User: How can a nanobody grip a site that mixes charged helices, tyrosine rings and exposed loop backbone? The target is a DUF4157 domain-containing protein from Bacteroidales.

Target sequence: MLRELLFLASMLFTDISKVRRLRLKPMTHFPFRGYLLLMWCGIIVFRRENRSRIVELMRSGEWSELLRHETVHLEQARRCGGWKRFYLSYLWQWLKCKPWKKPYKKAYYDNPYEKEAYKN

Starting nanobody: QVQLQESGGGLVQSGGSLRLSCAASRNGARHLSAGWYRQAPGNQRELVASIFGEDNTNYVDSVKGRFTISRDIAENTVYLQMNSLNPEDTAVYYCKGEFVEYKRLDDYWGKGTQVTVSS

This is the structural model for those sequences.
Amino acid sequence: MLRELLFLASMLFTDISKVRRLRLKPMTHFPFRGYLLLMWCGIIVFRRENRSRIVELMRSGEWSELLRHETVHLEQARRCGGWKRFYLSYLWQWLKCKPWKKPYKKAYYDNPYEKEAYKN
Amino acid sequence: QVQLQESGGGLVQSGGSLRLSCAASRNGARHLSAGWYRQAPGNQRELVASIFGEDNTNYVDSVKGRFTISRDIAENTVYLQMNSLNPEDTAVYYCKGEFVEYKRLDDYWGKGTQVTVSS
Repeated sequence: MLRELLFLASMLFTDISKVRRLRLKPMTHFPFRGYLLLMWCGIIVFRRENRSRIVELMRSGEWSELLRHETVHLEQARRCGGWKRFYLSYLWQWLKCKPWKKPYKKAYYDNPYEKEAYKN
Repeated sequence: QVQLQESGGGLVQSGGSLRLSCAASRNGARHLSAGWYRQAPGNQRELVASIFGEDNTNYVDSVKGRFTISRDIAENTVYLQMNSLNPEDTAVYYCKGEFVEYKRLDDYWGKGTQVTVSS
């Protein structure tokens, strides 16, 4: 767990202007359960236990829709001026959705960053 | 969000057949896998059959050769063809599905359908 946390934390310092495509990265402890995948600092993280689910999703033709969604987050991060600024803003917008007063799925969909990603 | 509706249960004589159906109520969620579980009175719910993707099936030993799981991806429907039924197959049968809405993976269960096999 600690090695993977340190890797993810180190990604916050990477140069966002050098991200040209979203790359897949298998991990043991991330993303948290209930998420099939997560875009983090220009990489798509998935749990090794879900590899076959990722392959099936890629075969389904819905992969391009998923990539489009995560590309909006990349563009949001560019507008914020970096990964650290983006994630702080994302957290703030999420807290404004009052996640302790609603199901986590509703708090997720209410976040303006997620609303934009689903619209586009 | 996703609701699963089982149908096709009922009372059948030993040696008979039933076909269970499980329809998902929501379009837009990707149905990655499905399974049929059963629970007889006094027992824990047990896996009977599962299907992953289009054709990766698995069965508990007691139903191999008698039951067939299949799915219609276009209709978001999963089937369990049950042949050569015997009284030991009597149980409430539940459908389970794994669904993805973009990046979230969630499990959903149906309400169950009673299958009763008389001797």

Expert: It has to reconcile polar pairing with nonpolar packing. All structures and outcomes here are computed predictions, not measurements. Numbering runs sequentially along each chain, without an antibody scheme.

User: Would glycine 53 to arginine plus leucine 105 to glycine likely compromise the binder's hold?

Expert: Yes, the predicted hold weakens. In CDR3, Leu105 packs against target Arg53 and pairs backbones with target Gly34, while Gly53 in CDR2 grazes target Glu56. The variant has no reliable pose to explain the loss.

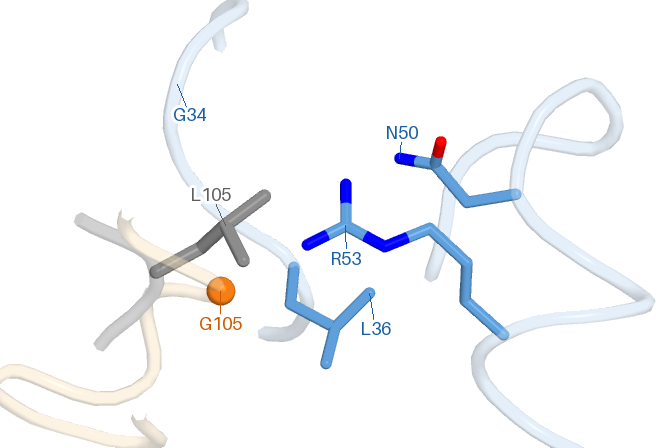
Leucine 105 to glycine near target Gly34 and Arg53, with the old side chain gray, the new orange and target residues blue. Here and below, any dashes link polar atoms that lie close in one sampled model; a bond that most other predictions lack is treated as absent in the text.

User: Is the variant with arginine 104 to valine and leucine 105 to glutamine worse at binding than the start?

Expert: Yes, it is predicted to be worse. Binder Arg104 normally hydrogen-bonds to target Tyr35 and lies against target Tyr104. Valine may lack the reach, but this variant also replaces Leu105 and cannot be placed confidently.

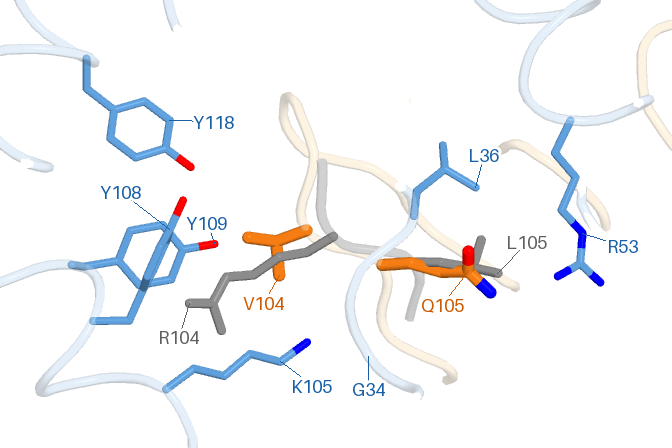
Arginine 104 to valine and leucine 105 to glutamine, near target Gly34 and Arg53.

User: In which direction do glutamate 101 to tryptophan and tyrosine 102 to isoleucine push binding?

Expert: Downward, as modelled, so the start remains the current lead. Binder Glu101 has no steady partner, while Tyr102 rests on target Tyr118. The new pose is too uncertain to show what replaces that contact.

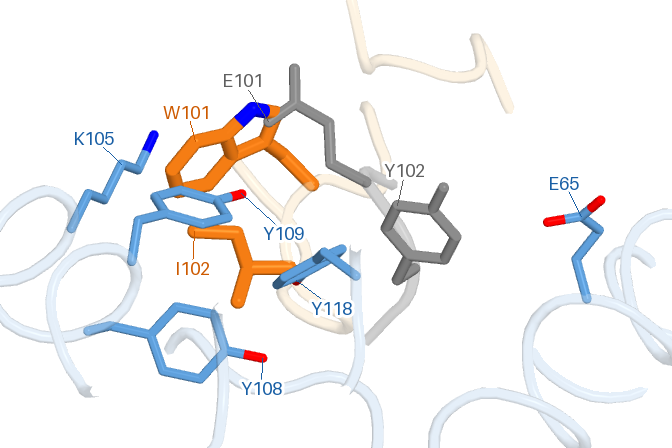
Glutamate 101 to tryptophan and tyrosine 102 to isoleucine, overlaid on the earlier pose near target Tyr109 and Tyr118.

User: What do tyrosine 102 to histidine and lysine 103 to proline do to binding?

Expert: They greatly strengthen predicted binding, and this becomes the current lead. His102 keeps the Tyr118 contact, adds packing against target Leu66 and His69, and hydrogen-bonds to Glu70 and Tyr118, while its backbone bonds to Tyr109 and Tyr118.

Pro103 gives up lysine's salt bridge to target Glu70 and its Leu37 contacts, but keeps the backbone bond to Leu36 and settles against Tyr35 and Tyr108. Proline may stiffen the loop while histidine takes over Glu70, though their contributions cannot be separated.

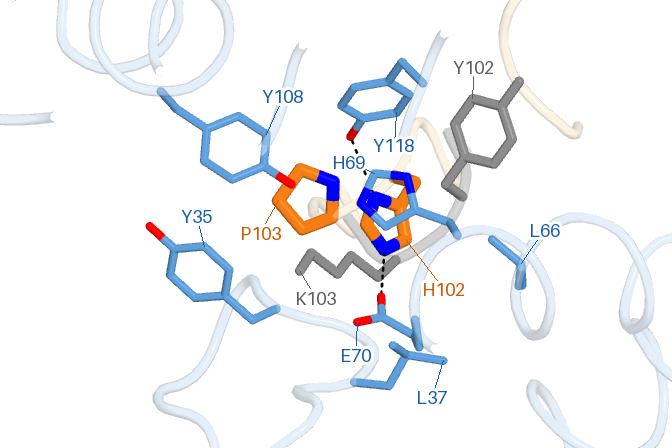
Tyrosine 102 to histidine and lysine 103 to proline, among target Tyr35, Glu70, Tyr108 and Tyr118.

User: Explain what phenylalanine 52 to leucine and arginine 104 to phenylalanine do to binding.

Expert: They enhance predicted binding, and both carry forward. Binder Leu52 still touches target Ser52 and Glu56, though less of Arg53. Phe104 loses arginine's hydrogen bond to target Gly34 but nestles among target Tyr35, Tyr104, Lys105, Tyr108 and Tyr109. That aromatic patch plausibly suits a ring, although either mutation could contribute.

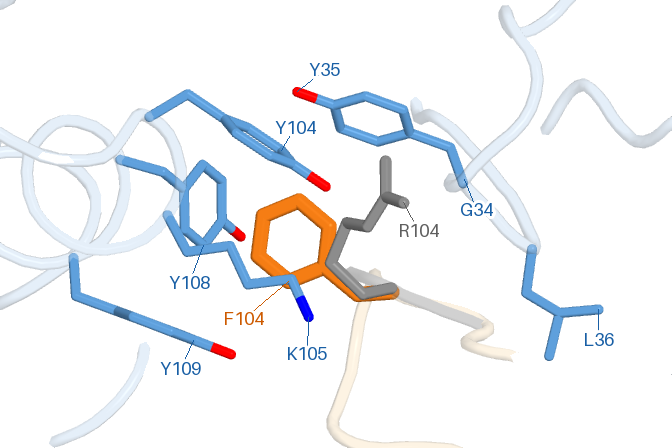
Arginine 104 to phenylalanine, among target Tyr35, Tyr104, Tyr108 and Tyr109.

User: Would glycine 53 to arginine with valine 100 to serine likely compromise the hold?

Expert: Yes, it is expected to loosen. The arginine forms a salt bridge with target Glu56 but approaches positively charged Arg59, and binder Arg30 and Leu32 lose their Glu56 contacts. Serine only brushes target Leu36, where valine packs. Repulsion or lost packing could be responsible.

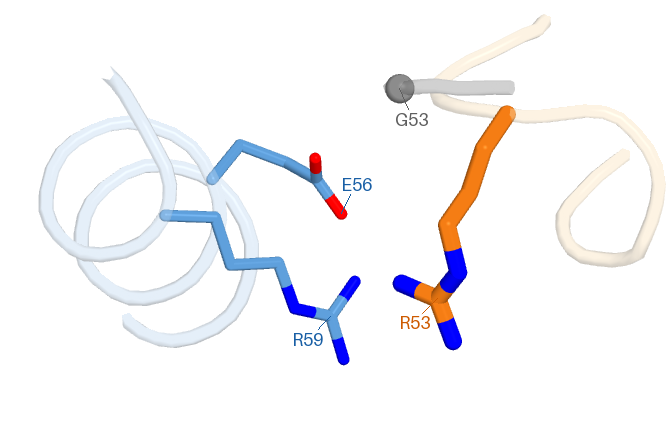
Glycine 53 to arginine near target Glu56 and Arg59, with the old binder overlaid on the new pose.

User: Is the variant with leucine 32 to alanine and leucine 52 to tyrosine worse than the current lead?

Expert: Yes, predicted binding is far worse. Leu32 in CDR1 covers target Arg53, Glu56 and Leu57, whereas alanine scarcely reaches Arg53. Tyrosine merely skims target Ser52 and Arg53, so both mutations appear to loosen packing on this helix.

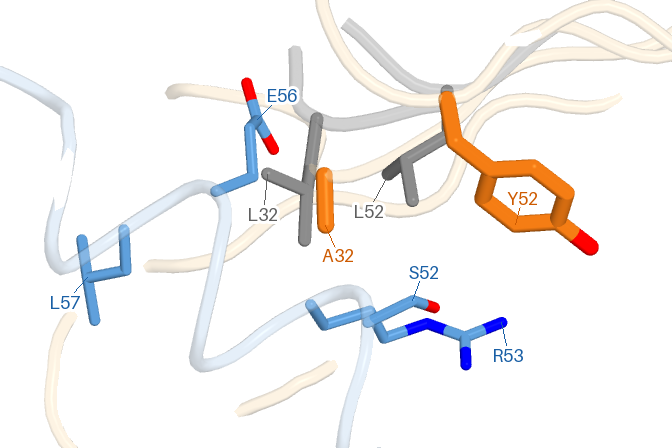
Leucine 32 to alanine and leucine 52 to tyrosine, beside target Ser52, Arg53, Glu56 and Leu57.

User: In which direction do proline 103 to arginine and leucine 105 to glutamine push binding?

Expert: Sharply downward in the prediction. Arginine adds a salt bridge to target Glu70 and hydrogen bonds to His69 and Tyr108, while glutamine trades packing on target Leu36 for a bond to Asn50. However, binder His102 loses both backbone hydrogen bonds, suggesting that added polar contacts cannot repay a disturbed loop.

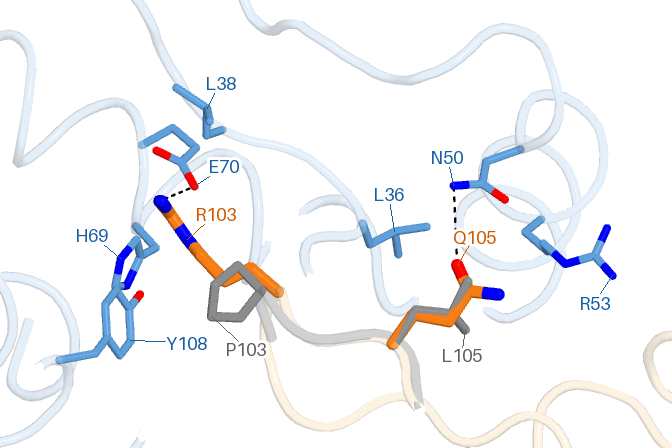
Proline 103 to arginine and leucine 105 to glutamine, near target Leu36, Asn50 and Glu70.

User: What do leucine 52 to glutamine and proline 103 to isoleucine do?

Expert: They weaken modelled binding. Glutamine swaps packing for a hydrogen bond to target Ser52, and isoleucine gains target Leu37. Despite new bonds nearby, binder His102 loses its Leu66 packing and its bonds to target Glu70 and Tyr109, which may matter more.

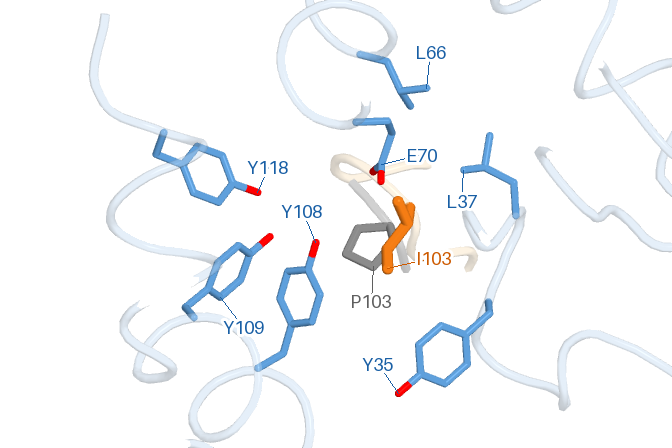
Proline 103 to isoleucine, near target Tyr35, Leu37 and Tyr108.

User: Explain what threonine 57 to isoleucine and glutamate 101 to lysine do.

Expert: They enhance predicted binding and join the current lead. Neither residue at binder position 57 makes steady contact. Position 101 goes from grazing target Tyr109 to bonding with it through the backbone. Since that bond does not use lysine's side chain, the contacts only partly explain the gain.

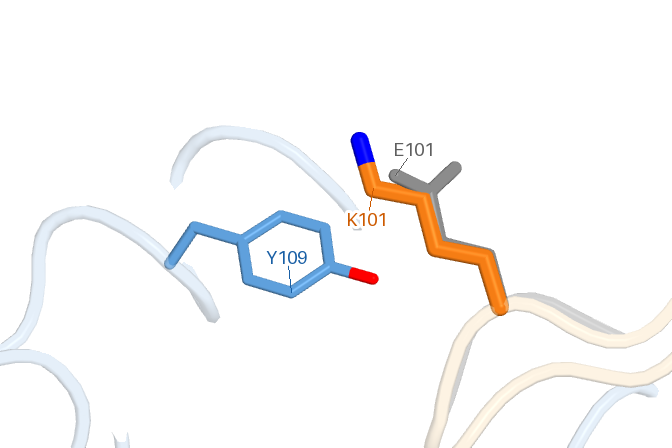
Glutamate 101 to lysine, beside target Tyr109.

User: Would leucine 52 to isoleucine with histidine 102 to asparagine likely compromise the hold?

Expert: Yes, according to the prediction. Isoleucine loses target Arg53, which leucine touches in the current lead. Asparagine keeps the backbone bonds but loses target His69 and the side-chain bonds to Glu70 and Tyr118, perhaps because it is shorter.

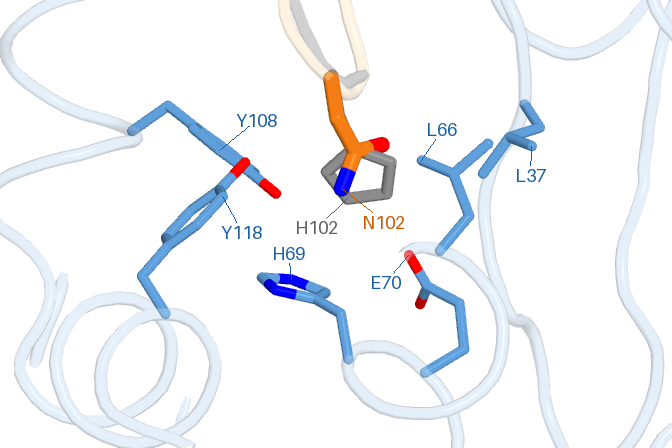
Histidine 102 to asparagine, near target His69, Glu70 and Tyr118.

User: Is the variant with histidine 102 to threonine and leucine 105 to histidine a worse binder?

Expert: Yes, it is computed to be worse. Threonine retains only target Leu66 and the backbone bond to Tyr118. Binder His105 adds packing against target Gly34 and Tyr35, apparently without compensating.

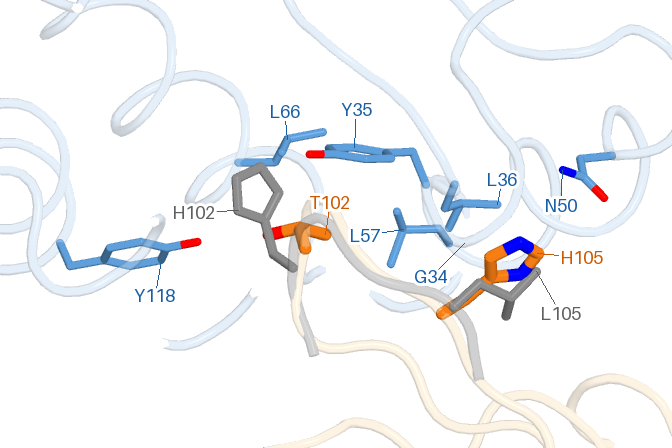
Histidine 102 to threonine and leucine 105 to histidine, near target Tyr35, Leu66 and Tyr118.

User: Which way do leucine 52 to valine and proline 103 to leucine push binding?

Expert: Downward, as modelled. Valine loses target Glu56, and Leu103 gains target Leu37. Binder His102 leaves target Leu66 and His69 while engaging Tyr109 more. Each variant replacing proline thus alters this histidine's contacts, suggesting that proline positions it.

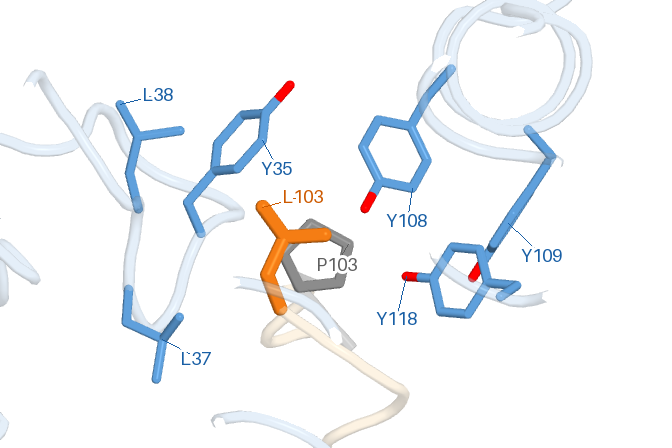
Proline 103 to leucine, near target Tyr35, Leu37 and Tyr108.

User: What do valine 100 to aspartate and phenylalanine 104 to valine do to binding?

Expert: They greatly weaken predicted binding. Aspartate still touches target Leu36, placing a charge against a nonpolar side chain. Valine loses the ring's contacts with target Tyr108 and Tyr109. Either could be costly.

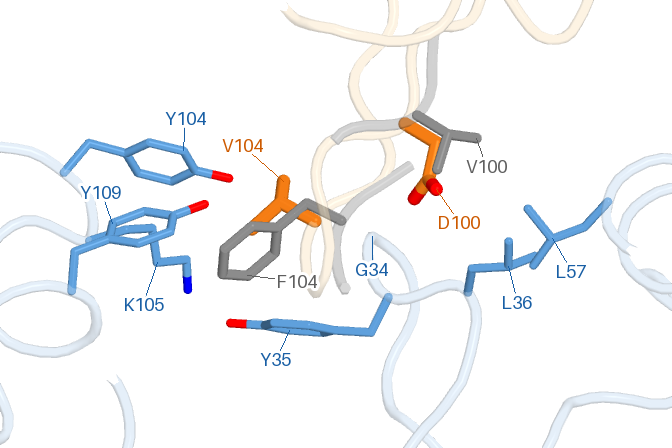
Valine 100 to aspartate and phenylalanine 104 to valine, near target Leu36, Tyr104 and Tyr109.

User: Explain what histidine 102 to tyrosine and leucine 105 to tyrosine do.

Expert: They severely impair modelled binding. Binder Tyr102 adds packing against target Leu37 and Glu70 but loses the side-chain bond to Tyr118. Binder Tyr105 spreads over target Gly34 and Tyr35 and bonds to Asn50. These contacts do not explain so large a drop, though crowding is possible.

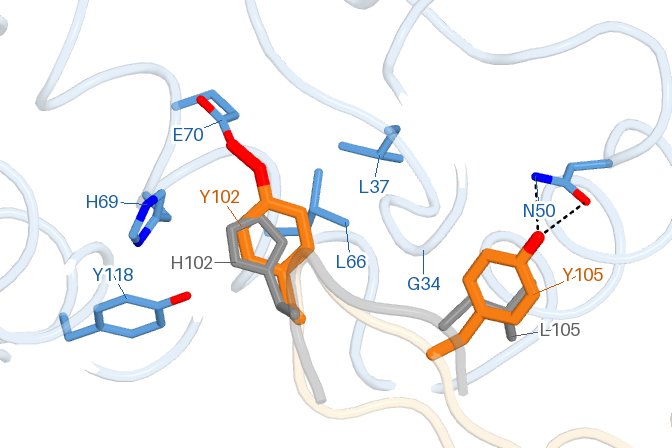
Histidine 102 to tyrosine and leucine 105 to tyrosine, near target Asn50, Glu70 and Tyr118.

User: Would aspartate 55 to lysine with valine 100 to leucine likely compromise the hold?

Expert: Unlikely; the predicted hold stays about the same, and the current lead stands. Lysine forfeits aspartate's salt bridge to target Arg59, while leucine keeps target Leu36 and adds Leu57. The effects may cancel, or both may be small.

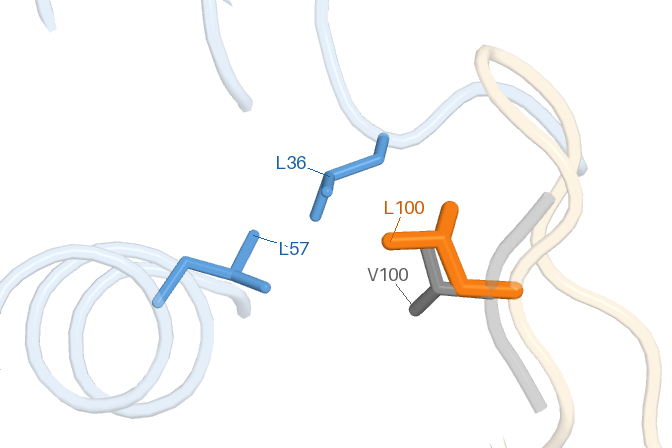
Valine 100 to leucine, beside target Leu36 and Leu57.

User: Which design comes out best?

Expert: The one carrying Leu52, Ile57, Lys101, His102, Pro103 and Phe104, which is predicted to bind far better than the start.

Final sequence: QVQLQESGGGLVQSGGSLRLSCAASRNGARHLSAGWYRQAPGNQRELVASILGEDNINYVDSVKGRFTISRDIAENTVYLQMNSLNPEDTAVYYCKGEFVKHPFLDDYWGKGTQVTVSS

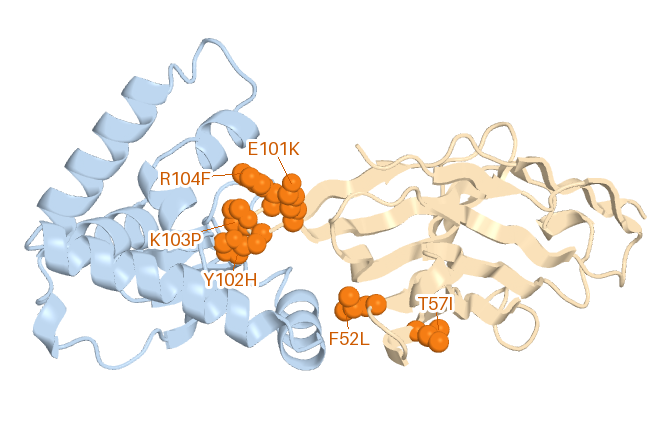
The final complex, with the target pale blue, the binder pale orange and side chains that differ from the start as orange spheres.

User: What does this target want from a binder?

Expert: The predictions favor a CDR3 that pairs backbones with target Gly34 and Leu36. Within it, they favor histidine at 102 to bond with target Glu70 and Tyr118, proline at 103, apparently to shape the loop, and phenylalanine at 104 for the tyrosine patch. Aliphatic side chains at binder positions 100 and 105 cover target Leu36, and leucines at 32 and 52 fit the helix bearing target Glu56. Binder Arg30, Asp55, Glu98 and Asp106 add salt bridges to target Glu62, Arg59, Arg53 and Lys105, respectively.

Because mutations come in pairs, these preferences are inferences. The predictions discourage shrinking binder residues 32 or 104, making 100 polar, and replacing His102, Pro103 or Leu105 merely to gain contacts.